# Designing a minibinder against a transposase DDE domain-containing protein

The target was a transposase DDE domain-containing protein: MTTTKLYTGIEQNVTFFYNQLQLSKHEKTTGRPLALSIIEIITLAILKQVSGIATKVALWKSTEPKCSYKTLSENFNHFAPLALLIVKAICAFNRQCADKIKLTDSTDIPVCLNKNANQNRVMKGLAVWGHSGKGLYFGLKLHMTTDSERKILSFSLTPANKDDRSQFQNLNSDLAGVFLADAGYVSEELRSSFYKENEKILFTAVRKNMKKLITDWQYHLYNLRMRIELNFRSLKQFFGLVTSIPRSPKSMIANYVYSLLAYCLAG

The starting binder: GKSDDADYTRDEAKEAAKKLIKEYDSGLSKYQQQVFSDVIDFYLFMDADDDDDDYDSGKISESSFESLVSAVETLYKFFKKR

The two are predicted to dock like this:
């Protein structure tokens, strides 16, 4: 697909949600008009993520929008809250059509190399030390629930040290069905609460020293749970859910919102 | 664009948005309430002054506050259609 066809396809999807959410109310009505519309700014931000363009400068040079680089960068931040509205609307649509299987997990979002963490002034007060399956890191954590078809149903961005269990009930509010999550999410109190609400069945994978102690059905559910790792992998590898060289906390968080939006529209 | 017409504290803006949601009140699910909270927090975060180490302090412009109110109204209408 050529860049022009890709841009047009993204623009059509952005326009749909622009109208559904009546975002025209957010257009500037007084003073000097902005060089680019809300639709154009959000479309360019998504194009950056889906095209694998590493920096905003590279995007600006390659697309030659009718504004300065500074204006483009500022507008990306200024309209990031509207991008969040679109992501939330897509999640609401996905919740209505979700299958009965829900997958909950979290992933690390390192904001710098560990050796540079003590001198990272950009993320002071937002990023912290935490642990993932890959070890110690300094940064944030993305919590997510999907259905079995990998549609994002809910998400939360937290400091790296936020406990996964504390996020589970909020992520899955108003959802029903079979919930698959890692053993770290489950307590007897949570399992009892979910069972009492009917149709909320929580399964955790057996780990370490696993032998032939699980049924074929339990093994199948374990393999389904791994599908959410594909979401995190796609977000990081193909939709820019990474920290390259942050200039500010705002730009970094805006980038993550645009990555989520890009995945929702193109993934 | 930036606006300097009026200054609101971040706490004042947050409380005004919560009062608006209370007026809409009936029928919001727990998830929908969380969506409102996330959007309010993100608007306030993105309006914060980058030059300070304290992202919770300071004031927002009248135009930013109007945008926050518009976003809350937008979400409410969206949820009521569904």
């Amino acid at each position: 697909m050529t860049t022009t066809k890709l841009y047009t396809g993204i623009e059509q999807n952005v326009t749909f949600f622009y109208n559904q959410l009546q975002l025209s109310k957010h257009e500037k009505t007084t003073g000097r008009p902005l060089a680019l519309s809300i639709i154009e700014i959000i479309t360019l931000a998504i194009l950056k993520q889906v095209s694998g363009i590493a920096t905003k400068v590279a995007l600006w040079k390659s697309t030659e929008p009718k504004c300065s680089y500074k204006t483009l960068s500022e507008n990306f931040n200024h309209f990031a809250p509207l991008a969040l509205l679109i992501v939330k609307a897509i999640c609401a649509f996905n919740r209505q059509c979700a299958d009965k299987i829900k997958l909950t997990d979290s992933t690390d979002i390192p904001v710098c190399l560990n050796k540079n963490a003590n001198q990272n002034r950009v993320m002071k007060g937002l990023a912290v030390w935490g642990h993932s399956g890959k070890g110690l890191y300094f940064g944030l954590k993305l919590h997510m629930t999907t259905d079995s078809e990998r549609k994002i149903l809910s998400f939360s961005l937290t400091p790296a040290n936020k406990d996964d269990r504390s996020q589970f009930q909020n992520l899955n509010s108003d959802l029903a069905g079979v919930f698959l999550a890692d053993a770290g999410y489950v307590s007897e109190e949570l399992r009892s609460s979910f069972y009492k609400e009917n149709e909320k069945i929580l399964f955790t994978a057996v780990r370490k020293n696993m032998k032939k102690l699980i049924t074929d059905w339990q093994y199948h559910l374990y393999n389904l749970r791994m599908r959410i790792e594909l979401n995190f992998r796609s977000l990081k590898q193909f939709f820019g859910l990474v920290t390259s060289i942050p200039r500010s906390p705002k730009s970094m968080i805006a980038n993550y919102v645009y990555s989520l939006l890009a995945y929702c529209l193109a993934g | 664009g930036k606006s300097d017409d009026a200054d609101y504290t971040r706490d004042e803006a947050k409380e005004a948005a919560k009062k608006l949601i209370k007026e809409y009140d009936s029928g919001l699910s727990k998830y929908q309430q969380q969506v409102f909270s996330d959007v309010i927090d993100f608007y306030l975060f993105m309006d914060a002054d980058d030059d300070d180490d304290d992202y919770d302090s300071g004031k927002i412009s009248e135009s930013s506050f109007e945008s926050l109110v518009s976003a809350v109204e937008t979400l409410y209408k969206f949820f009521k259609k569904r």

Nothing was measured in a lab; every structure and outcome here is a computed prediction.

## The second helix and its neighbors

We began with Y31→L, Y43→H and L75→K, replacing binder residues that lay against the target's R95, P81 and L85, respectively. Predicted affinity fell sharply, and no reliable pose emerged. Putting polar groups against nonpolar P81 and L85 may have been costly.

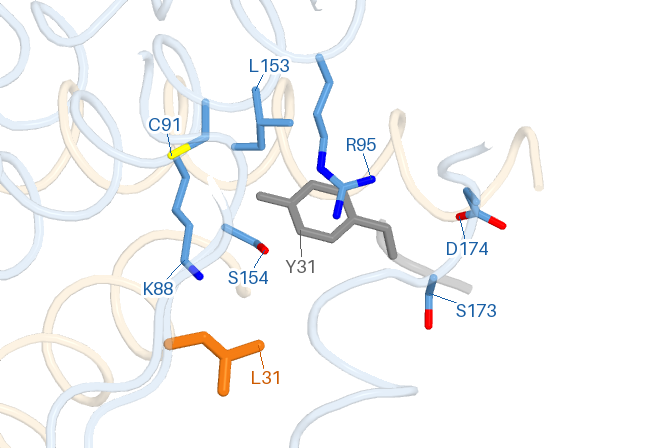
Y31→L overlaid on the earlier pose near target R95 and D174, with the old side chain gray, the new orange and target residues blue. Each close-up shows one of several predicted models, with close polar atoms joined by dashes; a bond that most other predictions lack is treated as absent in the text.

Next came F42→Y, A48→S and F78→K. F42 sat among target A80, P81, L84, I253 and V257, A48's backbone hydrogen-bonded to target K250, and F78 covered target L21, A89, A92 and F93. The variant scored below the working design. Y42 and S48 preserved their contacts, but K78 only grazed its patch, suggesting that this greasy surface needed the ring.

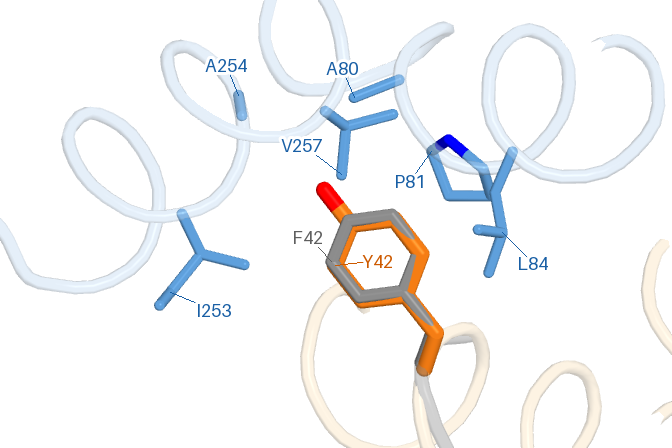
F42→Y among target A80, P81, L84, I253 and V257.

We then tried V35→L, A71→K and E73→D. V35 rested on target K88, A71 brushed target H26 and L85, and E73 brushed target K25. This was expected to be a weaker binder. L35 stayed on K88 and D73 formed a salt bridge with K25, but K71 pressed against target H26, P81, L82 and L85, probably poor surroundings for a charge.

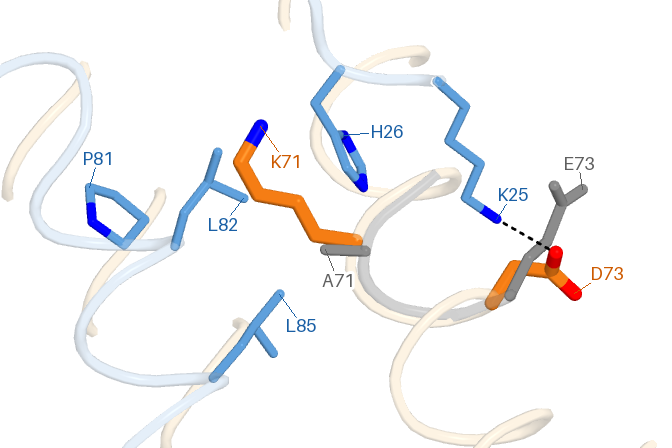
A71→K and E73→D near target K25, H26, P81, L82 and L85.

F42→Y and E73→D returned alongside D53→Q, in a loop skimming target K124. Predicted binding was essentially unchanged, and the working design stayed. Y42 again filled its pocket and D73 paired with target K25, so the two preceding losses probably came from their companion substitutions.

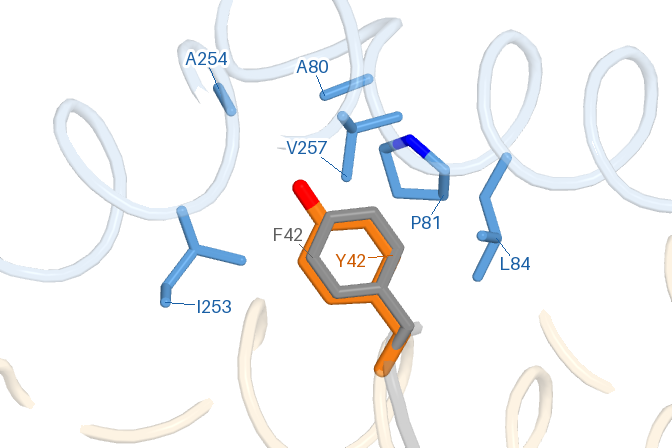
F42→Y beside target P81, L84, I253 and V257.

The following step combined Q32→K, D38→Y, F42→V and D50→E. Besides pocket-bound F42, these replaced Q32, which grazed target D174, and two aspartates salt-bridged to target K88 and K250, respectively. The set was predicted to diminish binding greatly, leaving no dependable pose. An underfilled pocket and the loss of D38's charge were plausible causes.

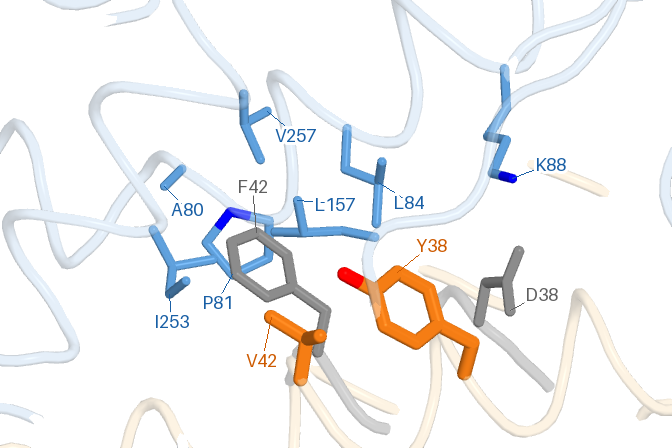
F42→V and D38→Y overlaid on the earlier pose near target L84, K88 and I253.

With F42→L, M46→E and A48→L, we changed the pocket residue and both backbone hydrogen-bond partners of target K250; M46 also touched target N77 and P81. The result was far inferior by the score. The pose shifted, L42 no longer reached target I253 or V257, and E46 and L48 made no lasting contact. This stretch apparently anchored the helix.

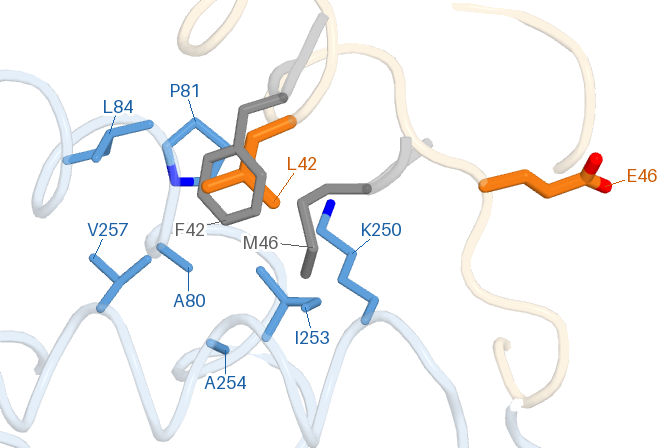
F42→L and M46→E near target P81, L84, K250 and I253.

## The two ends of the second helix and the tail

Then came Q32→N, F45→M and R82→N. Q32 lay near target D174, F45 spanned target L126, P249, K250 and I253, and R82 leaned on target F93. Predicted affinity fell. N32 lost contact, while N82 added a backbone hydrogen bond to target Q96. M45 reached only L126 and I253, suggesting that a flexible chain could not replace the broad ring.

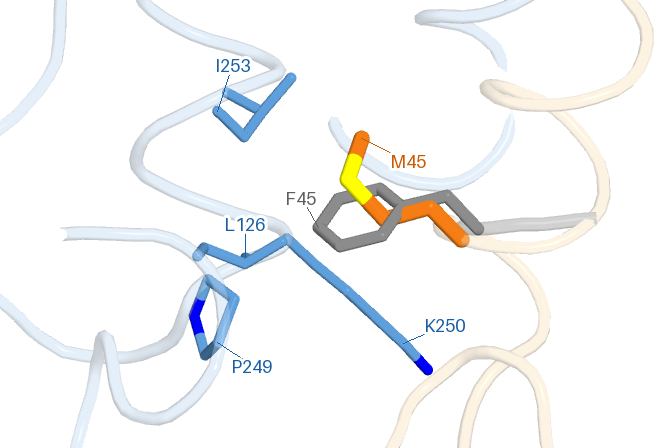
F45→M beside target L126, P249, K250 and I253.

Y31→P, M46→Q and D53→F altered residues beside target R95, P81 and K124, respectively. The variant scored far below the working design and had no trustworthy pose. Proline lacks a backbone NH and may have disrupted position 31's hydrogen bond to target D174, while glutamine made position 46 more polar.

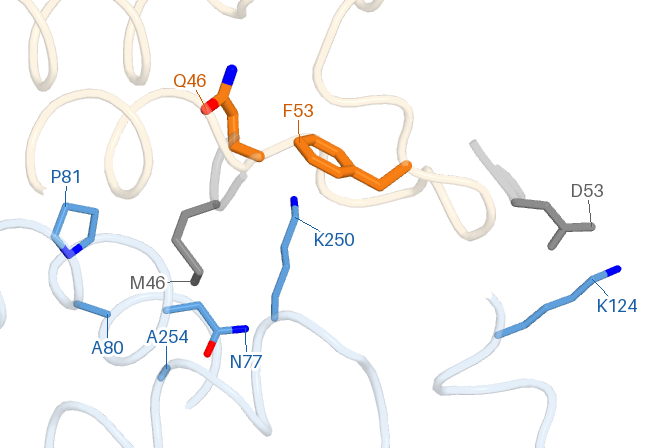
M46→Q and D53→F overlaid on the earlier pose near target P81, K124 and K250.

We next made V39→M, on target L85, F42→W, in the pocket, and D47→E, at the fringe of target K250. A much weaker binder was expected. M39 added target L84 and E47 stayed peripheral, but W42 retained only target L84 and I253. Tryptophan was probably too bulky to seat properly.

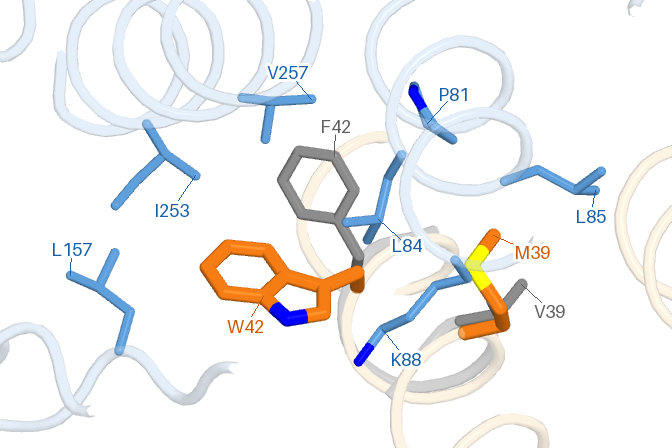
F42→W and V39→M near target L84, L85, I253 and V257.

Another step brought S29→F, K30→A and A48→S. S29 hydrogen-bonded to target D174, K30 lay against target S173, and A48's backbone held target K250. It was inferior by the score. The backbone bonds survived, but F29 could only lean on D174 and A30 lost S173, which may explain the drop.

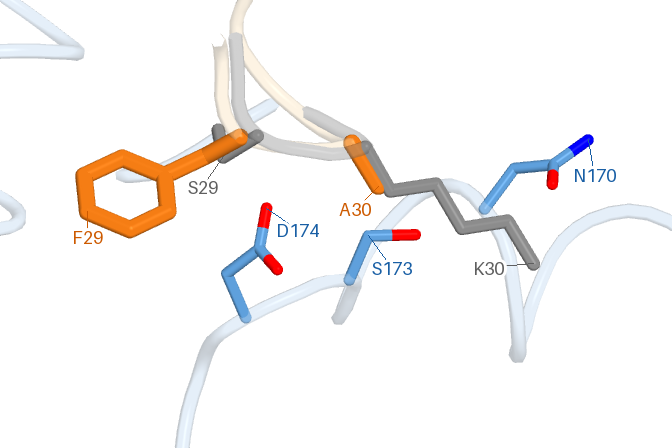
K30→A and S29→F near target N170, S173 and D174.

S29→H, Q32→K, D47→Y and R82→W followed, replacing two neighbors of target D174, one of K250 and one of F93. The variant scored level with the working design and was not adopted. Y47 packed against target H78 and P81, and W82 kept F93 and added a backbone bond to target Q96. These gains perhaps offset the hydrogen bond lost with S29.

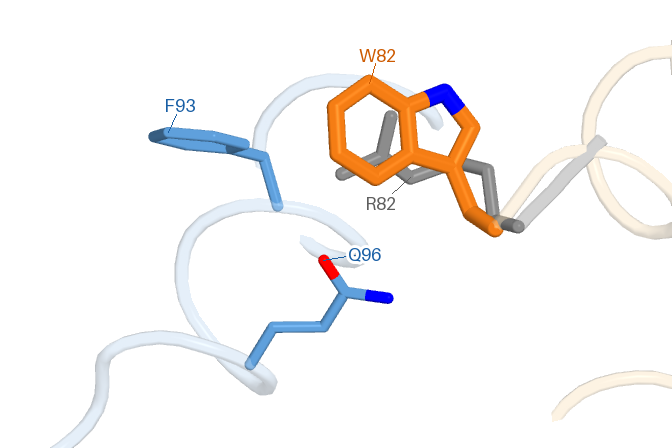
R82→W beside target F93 and Q96.

We then tried K30→L, on target S173, M46→I, on target N77, P81 and K250, and R82→N, on target F93. The trio was predicted to boost binding and became the working design. L30 and I46 kept the old contacts, and N82 again bonded through its backbone to target Q96. Since R82→N had also appeared in a losing variant, the contacts did not fully explain the gain.

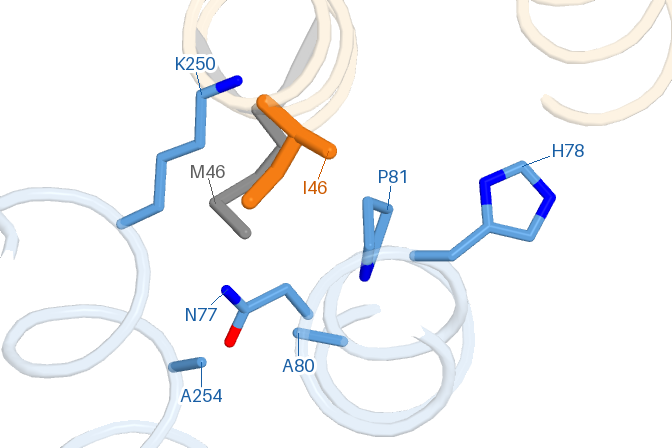
M46→I among target N77, P81 and K250.

## The third helix and the central hydrophobic surface

On that background came D53→S, L75→F and N82→D. D53 had no persistent partner, L75 touched target L85, and N82 held target F93 and Q96. Predicted affinity dropped. F75 spread onto target L21, K88 and A89, but D82 let go and binder T74 lost a hydrogen bond to target H26. The extra packing apparently could not compensate.

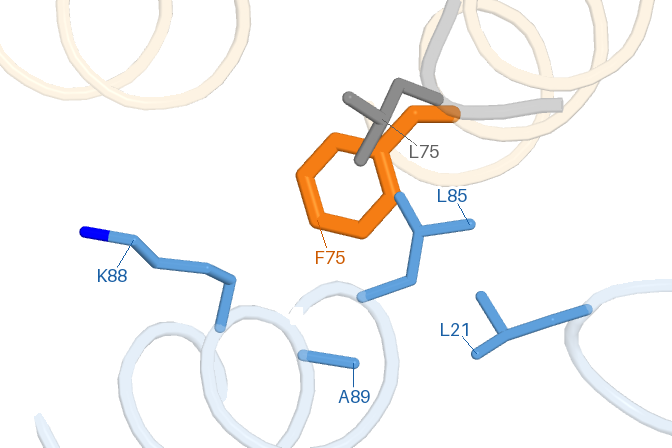
L75→F near target L21, L85, K88 and A89.

Y31→F, F42→M, F45→V and A48→G changed the rings on target R95, in the pocket and beside target P249, plus a backbone partner of target K250. This scored below the working design. F31 added target C91 and A92, and M42 and G48 kept their contacts. V45 touched only target I253, again suggesting that position 45 needed a broad side chain.

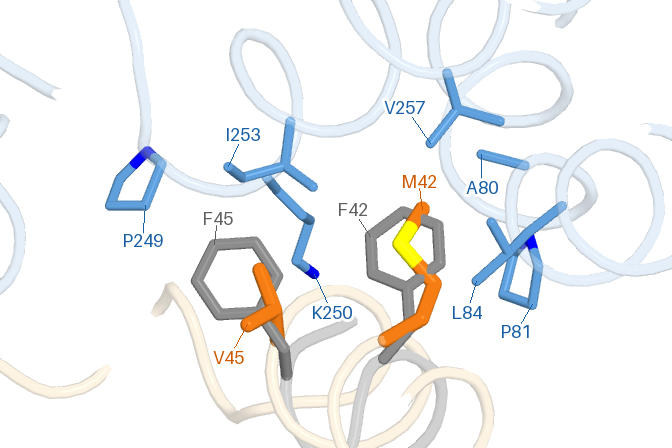
F42→M and F45→V near target L84, P249, K250 and I253.

Next were L20→K, Y43→F and D47→Y. L20 had no regular target contact, Y43 rested on target P81, and D47 skimmed target K250. The variant was expected to be a stronger binder, and we carried all three forward. F43 reached target P81, L82 and L85, while Y47 packed on target H78 and P81 and hydrogen-bonded to H78's backbone. Fuller coverage of this largely nonpolar surface probably helped, although D47→Y had earlier been part of a neutral step.

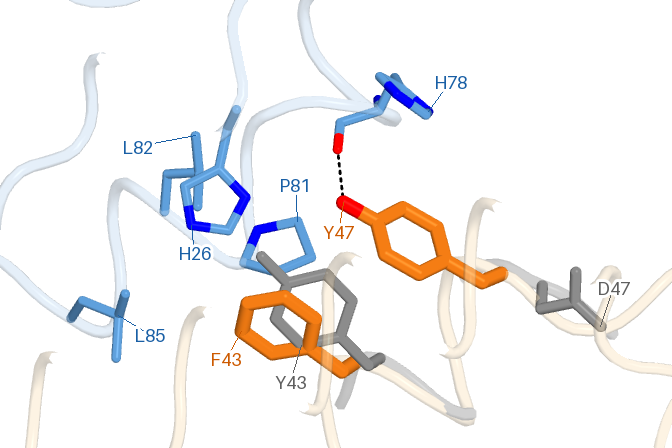
Y43→F and D47→Y near target H78, P81, L82 and L85.

We then combined S29→Y, F42→K, A71→H and T74→Y. S29 bonded to target D174, F42 filled the pocket, A71 grazed target H26 and L85, and T74 bonded to the backbone of target L21. Predicted affinity plunged, with no credible pose. Burying lysine in the hydrophobic pocket was a likely cause, though it was not tested alone.

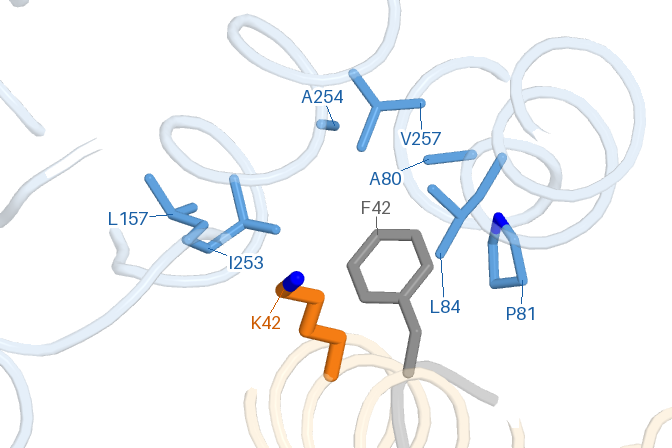
F42→K overlaid on the earlier pose among target A80, L84, I253 and V257.

A48→G, S70→I, K77→Q and N82→Q came next. A48's backbone held target K250, S70 brushed target K25 and H26, K77 sat near the like-charged K25, and N82 touched target F93 and Q96. The set was superior by the score and was kept. G48 retained its bond, I70 packed on K25 and H26, and Q77 and Q82 hydrogen-bonded to target Q22 and Q96, respectively. Relieved repulsion and added packing may both have contributed.

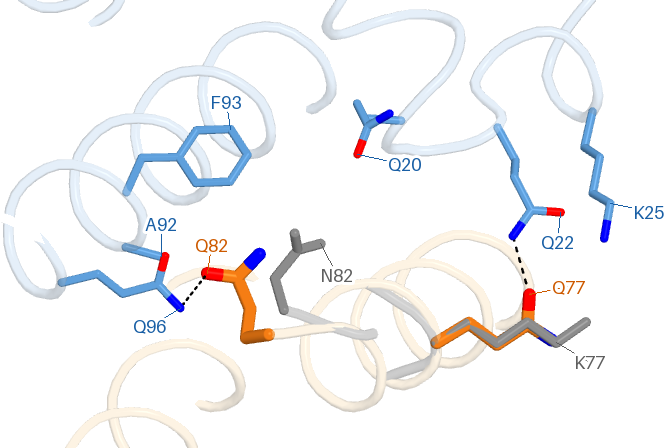
N82→Q and K77→Q near target Q22, K25, F93 and Q96.

## The whole interface

That last variant was the best overall, with a confidently modelled interface and predicted binding far above the start: GKSDDADYTRDEAKEAAKKKIKEYDSGLSLYQQQVFSDVIDFFLFIYGDDDDDDYDSGKISESSFESLVIAVETLYQFFKKQ

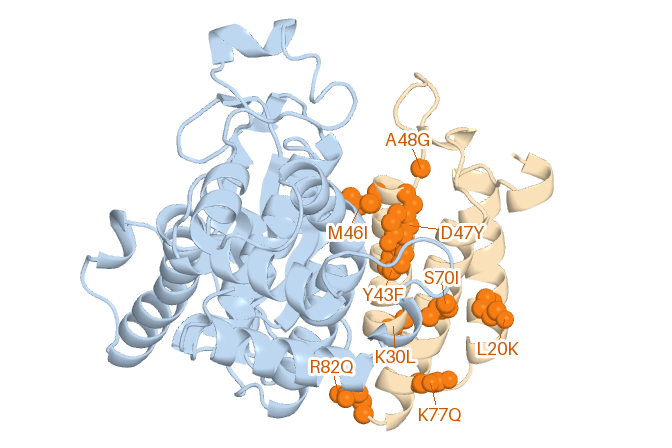
The final complex, with the target pale blue, the binder pale orange and side chains that differ from the start as orange spheres.

Because substitutions came in groups, individual credit remained uncertain. The predictions favored a hydrophobic core: binder F42 in the pocket between target P81, L84, I253 and V257, F45 over target P249 and I253, and F78 against target L21, A89 and F93. Tyrosine appeared tolerable at 42. The best design extended this core with F43, I46 and Y47 around target P81.

At the rim, the predictions favored polar partners: binder S29 for target D174, acidic D38 and D50 for target K88 and K250, and neutral Q77 and Q82 for target Q22 and Q96. Backbone bonds to D174 and K250 survived several side-chain changes. The predictions argued against charges at binder positions 42, 46, 71, 75 and 78, against valine, leucine or tryptophan at 42, and against giving up the ring at 45.